Engineer: The target is the damage-inducible protein DinB from Candidatus Thorarchaeota, possibly one domain of it.

Target sequence: MMSCIEMLFDHNLACREPLLQALEQMSRDRLLDDLGVGKGSIRNILAHLVNTERYWISVLDESEPEYIEPASLNDVQSIRTIWSKIHEKTRDFIANLNDVKLHHVKSVSWGNQTVSFTVAKALLHMINHETHHRGLLAGLMRLEGIEPPDFNML

Starting minibinder: MFDLSGFTPDNLDEYLEELARYFGTKFGGYDFEEVREYLRVMADALGLDEDEFDDFVDEFLEALTEYRIDLYVN

Predicted structure:
């Protein structure tokens, strides 16, 4: 189980720099423009990925870092910088995992309900979630006239 | 601390949006009683009775749950 999770995280990580380099072709105005879909702008989707990674790791390691306002991230370099720092914490958390810890149950409160899941389920959610939004970004990049990188694992 | 000093019935939607942001962006979550305390202040200014207040709380908590799902799950 752990080796498959690591392989999937490694692929997501390998996709980030090519994605960000391709997005550097985009003007600042287009990066920030409200497209009327998803999270609004390409910047907002990237900020969302940063915040969801930070959030789910904070649930799993029981830390309470601050939410990052998307409006504070206004170019690709600022996103690259903060995402790299957040990923360092994610990598450190993963480096201390094993199959026993993957079965530990965590909980979050959503409204008046408690939602419970394994550490493995939360990590798989984070992996799948980034892939989902990376697919959305690829589509939006094509609409902007930018060829997205090849994001296939094979 | 969220500031309600400028709240009036005319800016209700704005204040509800900002209150949802205030509680929704707390990674560690929120205290239901703290949410209810802020909503009580607003409900009193709106002249809501207790049944209307209960509906107001339920509607806001549902919206806050949807807001957090959108921030962290979707």
């Amino acid at each position: 189980m752990m080796s498959c999770i690591e392989m999937l995280f490694d692929h997501n990580l390998a996709c980030r720099e090519p994605l960000l380099q391709a997005l550097e072709q985009m003007s600042r105005d287009r990066l920030l423009d409200d497209l009327g879909v998803g999270k609004g702008s390409i910047r907002n989707i990237l900020a969302h990925l940063v915040n969801t990674e930070r959030y789910w790791i904070s649930v799993l390691d029981e830390s309470e870092p601050e939410y990052i306002e998307p409006a504070s991230l206004n170019d690709v370099q600022s996103i690259r910088t903060i995402w790299s720092k957040i990923h360092e914490k994610t990598r450190d958390f993963i480096a201390n995992l094993n199959d026993v810890k993957l079965h530990h149950v965590k909980s979050v409160s959503w409204g008046n309900q408690t939602v419970s899941f394994t550490v493995a389920k939360a990590l798989l959610h984070m992996i799948n979630h980034e892939t989902h939004h990376r697919g959305l970004l690829a589509g939006l990049m094509r609409l902007e006239g930018i060829e997205p990188p090849d994001f296939n694992m094979l | 601390m969220f500031d309600l000093s400028g709240f009036t019935p005319d800016n209700l939607d704005e204040y509800l949006e900002e209150l949802a942001r205030y509680f929704g962006t707390k990674f560690g979550g929120y205290d239901f009683e703290e949410v209810r305390e802020y909503l009580r202040v607003m409900a009193d200014a709106l002249g809501l009775d207790e049944d209307e207040f209960d509906d107001f709380v339920d509607e806001f908590l549902e919206a806050l749950t949807e807001y957090r799902i959108d921030l962290y799950v979707n």

Analyst: Every structure and binding outcome here comes from prediction, and nothing has been measured.

Engineer: The first step is L71V in the binder. What happens?

Analyst: Predicted binding is much weaker. The binder's Leu71, in helix 3, rests against target Tyr67 and hydrogen-bonds through its backbone to target His48. With valine, no reliable complex emerges. Valine is shorter and less suited to a helix, so it may lose reach and disturb the backbone.

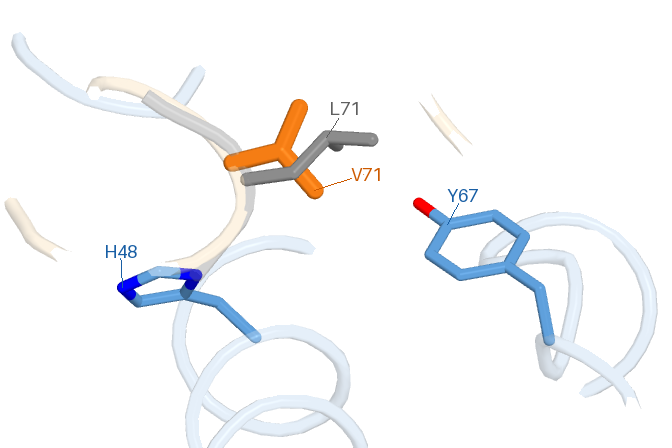
L71V beside target His48 and Tyr67, with the old side chain gray, the new one orange and target residues blue. These views use one predicted model apiece and draw its polar contacts as dashes; the text counts only contacts that most of the models share.

Engineer: What about E18A+F27P?

Analyst: Computed binding drops sharply, and the binder has no dependable placement. Its Glu18, in helix 1, has no lasting target contact, but its loop residue Phe27 nestles among target Arg54, Tyr55, Pro65 and Tyr67. Proline would shorten that reach and constrain the loop, making it the likelier cause, though the pair changes together.

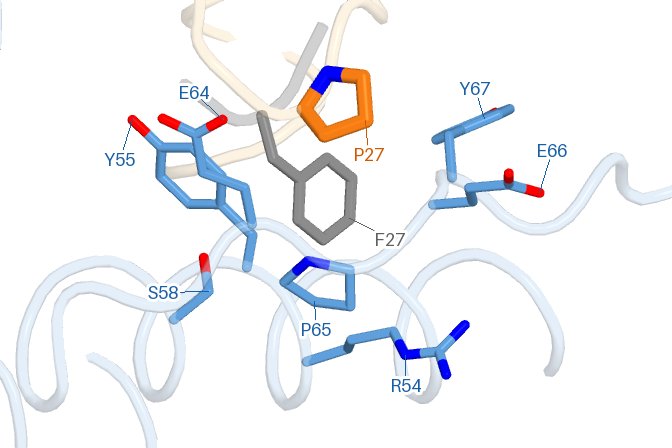
F27P overlaid on the parent's pose, with target Arg54, Tyr55, Pro65 and Tyr67.

Engineer: And Y72D+N74G, at the binder's far end?

Analyst: Predicted binding is far weaker, with no trustworthy pose. In the parent sequence, Tyr72 of helix 3 lies against target Tyr55 and Trp110, and its backbone bonds to target Trp56. The binder's terminal Asn74 makes backbone hydrogen bonds to target His129 and His133. Aspartate puts charge among aromatic rings and glycine loosens the tail, so either could contribute.

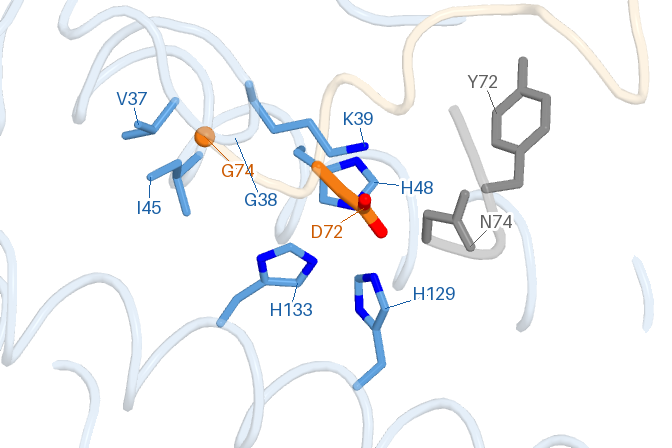
Y72D+N74G overlaid on the parent's pose, with target Lys39, His48, His129 and His133.

Engineer: How does Y72T fare?

Analyst: Computed binding falls steeply, again without a credible complex. Threonine keeps a hydroxyl but has no ring to lay against target Tyr55 and Trp110. Since it is uncharged, this suggests that losing the large aromatic surface is damaging in itself.

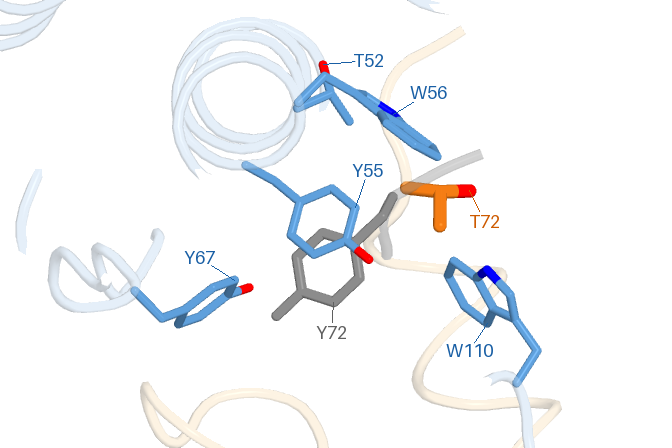
Y72T overlaid on the parent's pose, with target Tyr55, Trp56, Tyr67 and Trp110.

Engineer: What does R21Y do?

Analyst: Predicted binding is stronger. The binder's Arg21, in helix 1, forms a salt bridge with target Glu69. Tyrosine hydrogen-bonds to that glutamate instead and adds packing against target Tyr67, which the binder's Tyr72 now touches too. A ring with a polar group seems to suit these aromatic and acidic neighbors. This becomes the parent sequence.

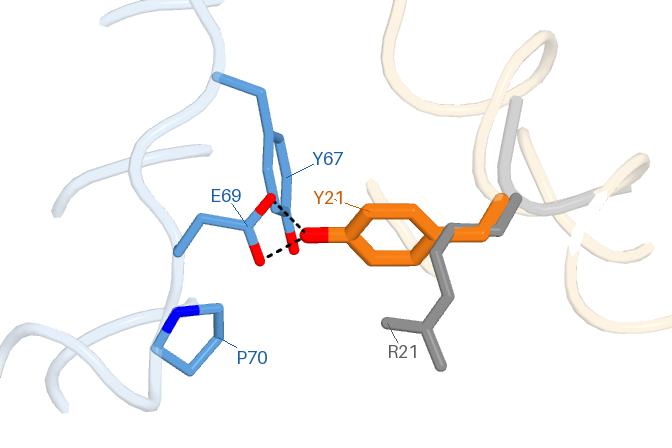
R21Y with target Tyr67, Glu69 and Pro70.

Engineer: On that parent, what about F27Q?

Analyst: Computed binding goes down a long way, and no convincing pose remains. Glutamine offers a polar amide where the binder's phenylalanine covers target Arg54, Tyr55, Pro65 and Tyr67. That patch probably needs a nonpolar partner, since burying an amide costs it its hydrogen bonds to water.

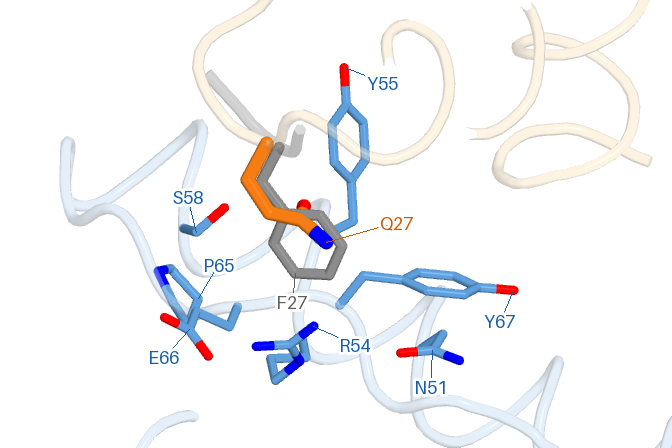
F27Q with target Arg54, Tyr55, Pro65 and Tyr67.

Engineer: Next comes F27M+R68M.

Analyst: Computed binding goes up. The binder's Met27 keeps the phenylalanine's partners and also reaches target Asn51. In helix 3, Met68 leans on target Trp110 as the arginine does, but without a charge. The binder's Leu61 gains packing on target Gly111 and Asn112, and its Tyr30 bonds to the Gly111 backbone, while its Thr65 loses packing there. Flexible nonpolar chains plausibly fit both sites, though neither mutation can claim the gain alone. Both enter the parent sequence.

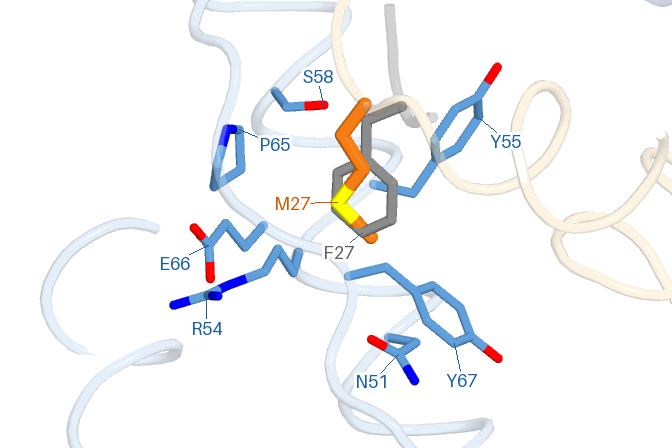
F27M with target Asn51, Arg54, Tyr55, Pro65 and Tyr67.

Engineer: What comes of Y30E+L61M?

Analyst: Predicted binding weakens greatly. In the binder's loop, Glu30 loses the tyrosine's hydrogen bond to the target Gly111 backbone. In helix 3, Met61 still touches Gly111 but gives up the leucine's packing and backbone bond with target Asn112. The binder's Met27 also leaves target Asn51, Arg54 and Tyr55, so the disturbance seems to spread. The mutations' shares cannot be separated.

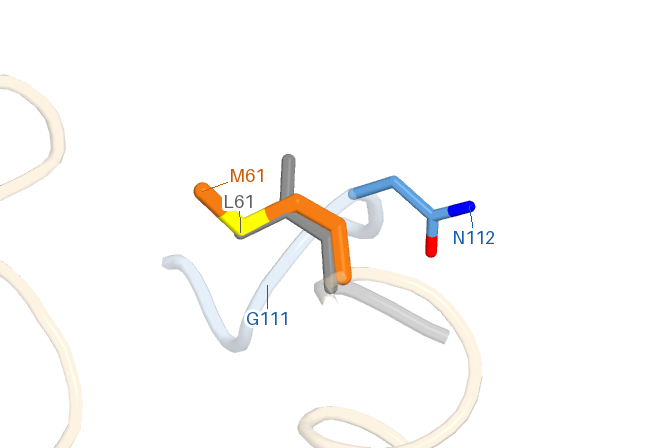
L61M with target Gly111 and Asn112.

Engineer: And L64T?

Analyst: It sends computed binding sharply down. The binder's Leu64, in helix 3, sits against target Gly111, and the smaller, more polar threonine keeps no steady contact. The binder's Tyr21 loses target Tyr67 and its Met27 loses Asn51 and Arg54, despite a new backbone bond from binder Gly28 to target Tyr55. Leucine's bulk may help seat the whole binder.

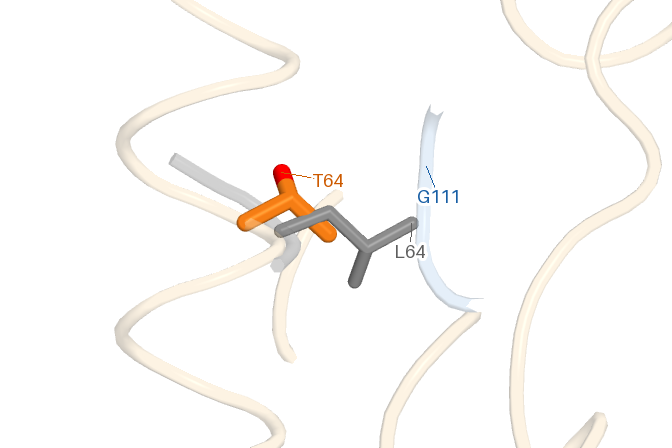
L64T with target Gly111.

Engineer: Does E62D change anything?

Analyst: Predicted binding is weaker. The binder's Glu62, in helix 3, only grazes target Asn112, and the shorter aspartate has no persistent contact. So marginal a contact does not really explain the decline.

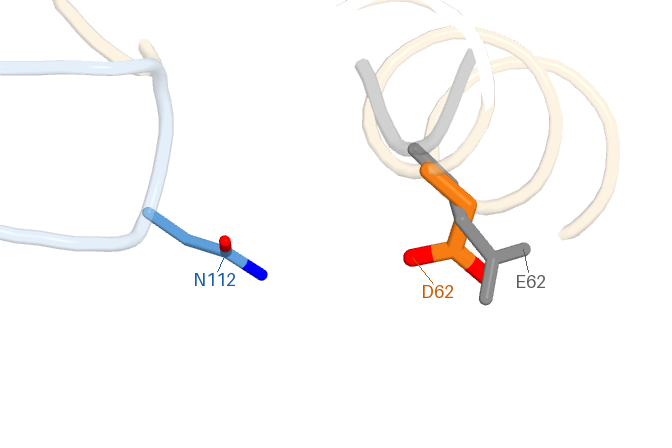
E62D with target Asn112.

Engineer: What about Y72D on its own?

Analyst: Computed binding plunges, leaving no reliable pose. In this parent, Tyr72 packs against target Tyr55 and bonds through its backbone to target Trp56 and His125. The aspartate is disruptive without any change to the binder's Asn74. As with threonine, a small polar group apparently cannot replace the ring.

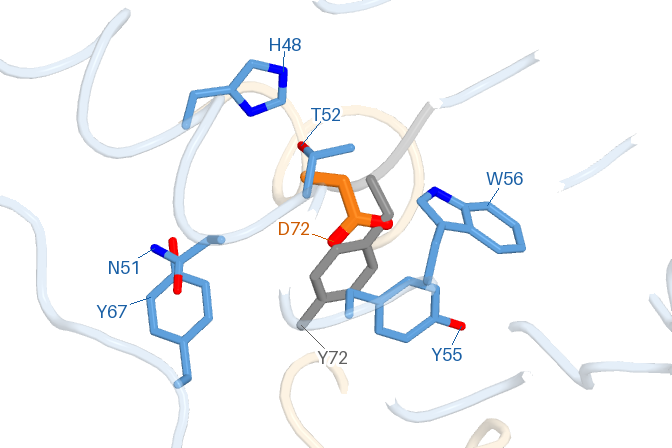
Y72D overlaid on the parent's pose, with target Thr52, Tyr55, Trp56 and Tyr67.

Engineer: How about Y21H?

Analyst: This time predicted binding is stronger. The binder's His21 keeps the tyrosine's packing on target Tyr67 and its hydrogen bond to target Glu69, and now packs against Glu69 as well. The compact ring may fit these neighbors more snugly. The gain comes even though the binder's Met27 loses target Asn51 and its Thr65 loses packing on target Trp110. His21 joins the parent sequence.

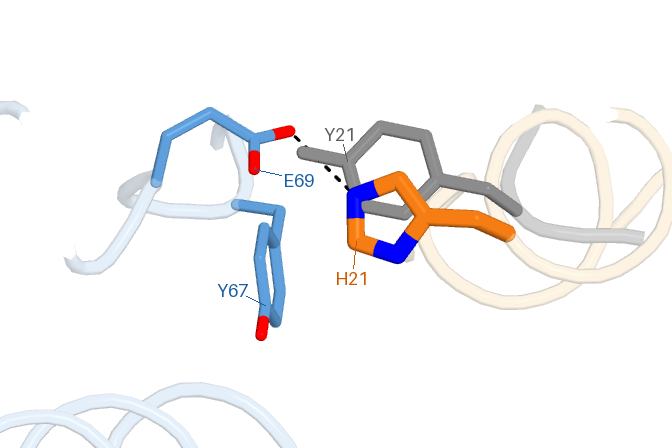
Y21H with target Tyr67 and Glu69.

Engineer: What follows from I69V+L71Y?

Analyst: Predicted binding is much weaker. The binder's Val69, in helix 3, touches target Trp110 as isoleucine does. Its Tyr71 keeps the leucine's contacts, adds packing on target His48 and Asn51, and hydrogen-bonds to Asn51. However, binder Asp70 loses its salt bridge to target Lys39, binder His21 loses its bond to Glu69, and binder Met27 trades Arg54 for Glu66. The larger ring may push the binder out of place, though the valine could contribute.

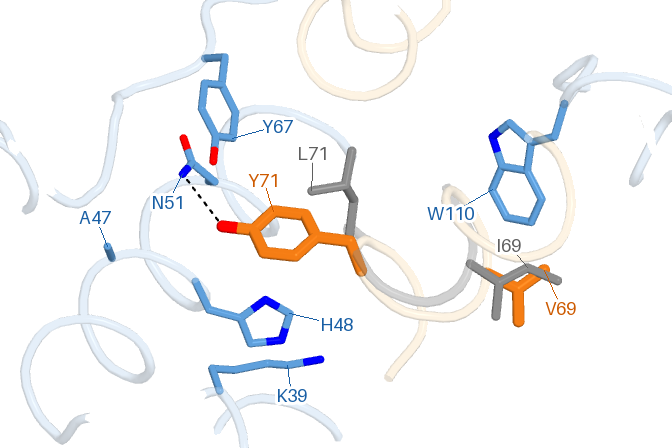
I69V+L71Y with target Lys39, His48, Asn51, Tyr67 and Trp110.

Engineer: And L61Y+L64R?

Analyst: Computed binding goes down heavily. The binder's Tyr61 still covers target Gly111 and Asn112, but its Arg64 only brushes Gly111. Binder Thr65 loses its bond to the Asn112 backbone and binder Met27 leaves target Arg54 and Tyr67, although binder Tyr72 gains Tyr67. Both arginine and threonine at position 64 accompany looser contact, hinting at a need for nonpolar bulk, but the tyrosine may share the blame.

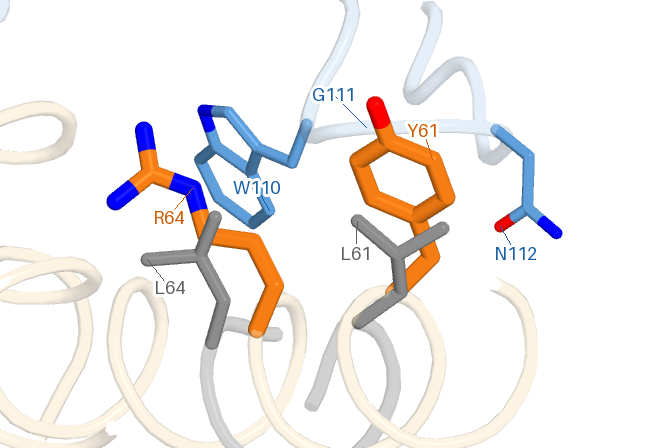
L61Y+L64R with target Trp110, Gly111 and Asn112.

Engineer: Where does E62L lead?

Analyst: To weaker predicted binding. The binder's Leu62 skims target Asn112 just as glutamate does, so the contacts offer no explanation. Aspartate keeps the charge and leucine suits a helix, yet both fall short. Perhaps glutamate's length and charge matter together.

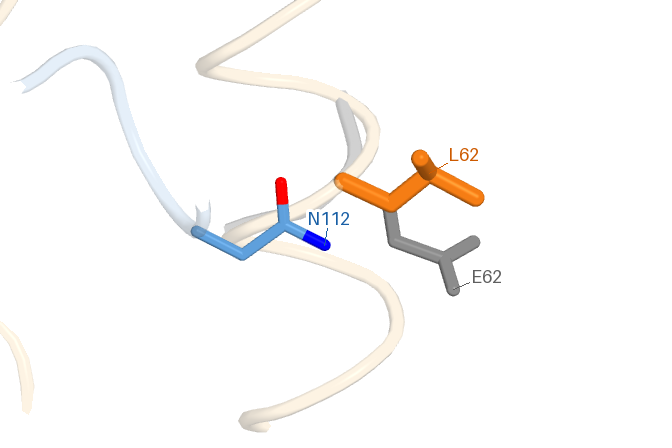
E62L with target Asn112.

Engineer: What happens with M68F+Y72W?

Analyst: Computed binding goes down. The binder's Phe68 still lies on target Trp110. Its Trp72 keeps target Tyr55 and spreads onto Asn51, Thr52 and Tyr67, retaining the backbone bond to Trp56 but losing the one to His125. The extra bulk may shift the helix end, though either mutation could be responsible. Touching more of the target does not guarantee a better fit.

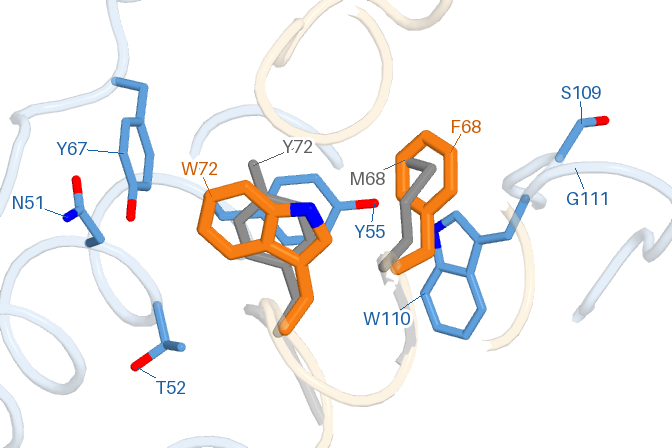
M68F+Y72W with target Asn51, Thr52, Tyr55, Tyr67 and Trp110.

Engineer: And T65N?

Analyst: Predicted binding is essentially unchanged. The binder's Thr65, in helix 3, hydrogen-bonds to target Asn112 and to the backbones of Trp110 and Asn112, while touching Gln113. Asparagine gives up those bonds and packs on Trp110 and Gln113. The packing may compensate, or bonds that compete with water may add little. The parent sequence keeps threonine.

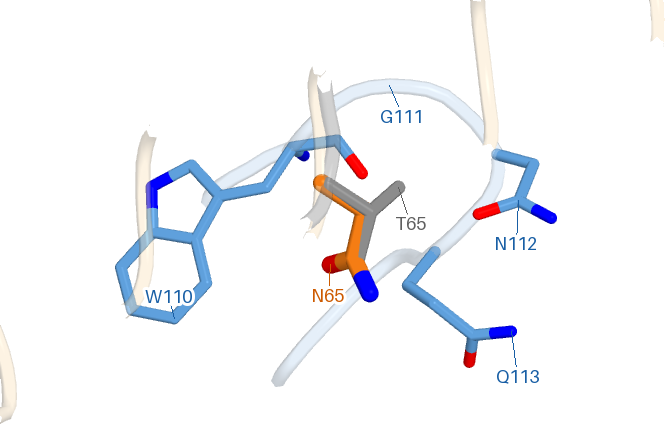
T65N with target Trp110, Gly111, Asn112 and Gln113.

Engineer: Which design comes out best overall?

Analyst: The one carrying R21H+F27M+R68M. Its predicted binding is far stronger than the starting binder's, and its interface is modelled with confidence.

Final sequence: MFDLSGFTPDNLDEYLEELAHYFGTKMGGYDFEEVREYLRVMADALGLDEDEFDDFVDEFLEALTEYMIDLYVN

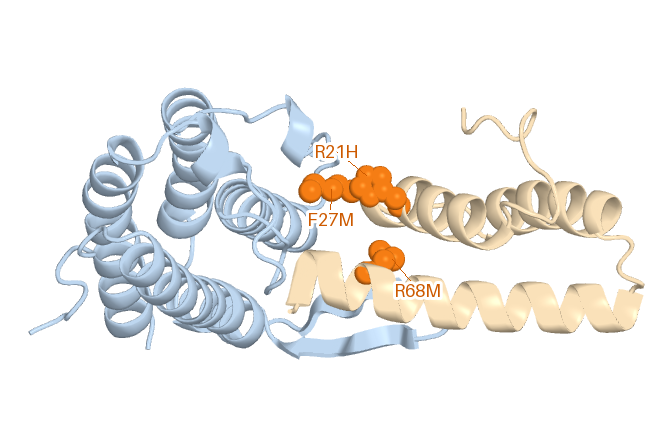
The final complex, with the target pale blue, the binder pale orange and side chains that differ from the start as orange spheres.

Engineer: So what does this target want from a binder?

Analyst: The predictions favor nonpolar cover for its exposed aromatic residues, with polar contacts alongside. Binder position 21 does best with a hydrogen-bonding ring, histidine ahead of tyrosine, facing target Tyr67 and Glu69. Position 27 suits methionine or phenylalanine against target Arg54, Tyr55, Pro65 and Tyr67.

Around target Trp110, Gly111 and Asn112, the favored binder has leucines at 61 and 64, Met68, Ile69 and Val73 for packing, and a hydrogen bond from Tyr30. Position 65 accepts threonine or asparagine, and 62 prefers glutamate for unclear reasons. At the binder's end, Leu71 meets target Tyr67, Tyr72 meets Tyr55, and Asp70 pairs with Lys39, while the backbone bonds to target His48, Trp56, His125, His129 and His133.

The predictions argue most clearly against small polar residues at binder positions 64 and 72, glutamine at 27 and valine at 71. Proline at 27 and larger rings at 61, 68, 71 and 72 also look unfavorable, though that evidence comes only from paired mutations.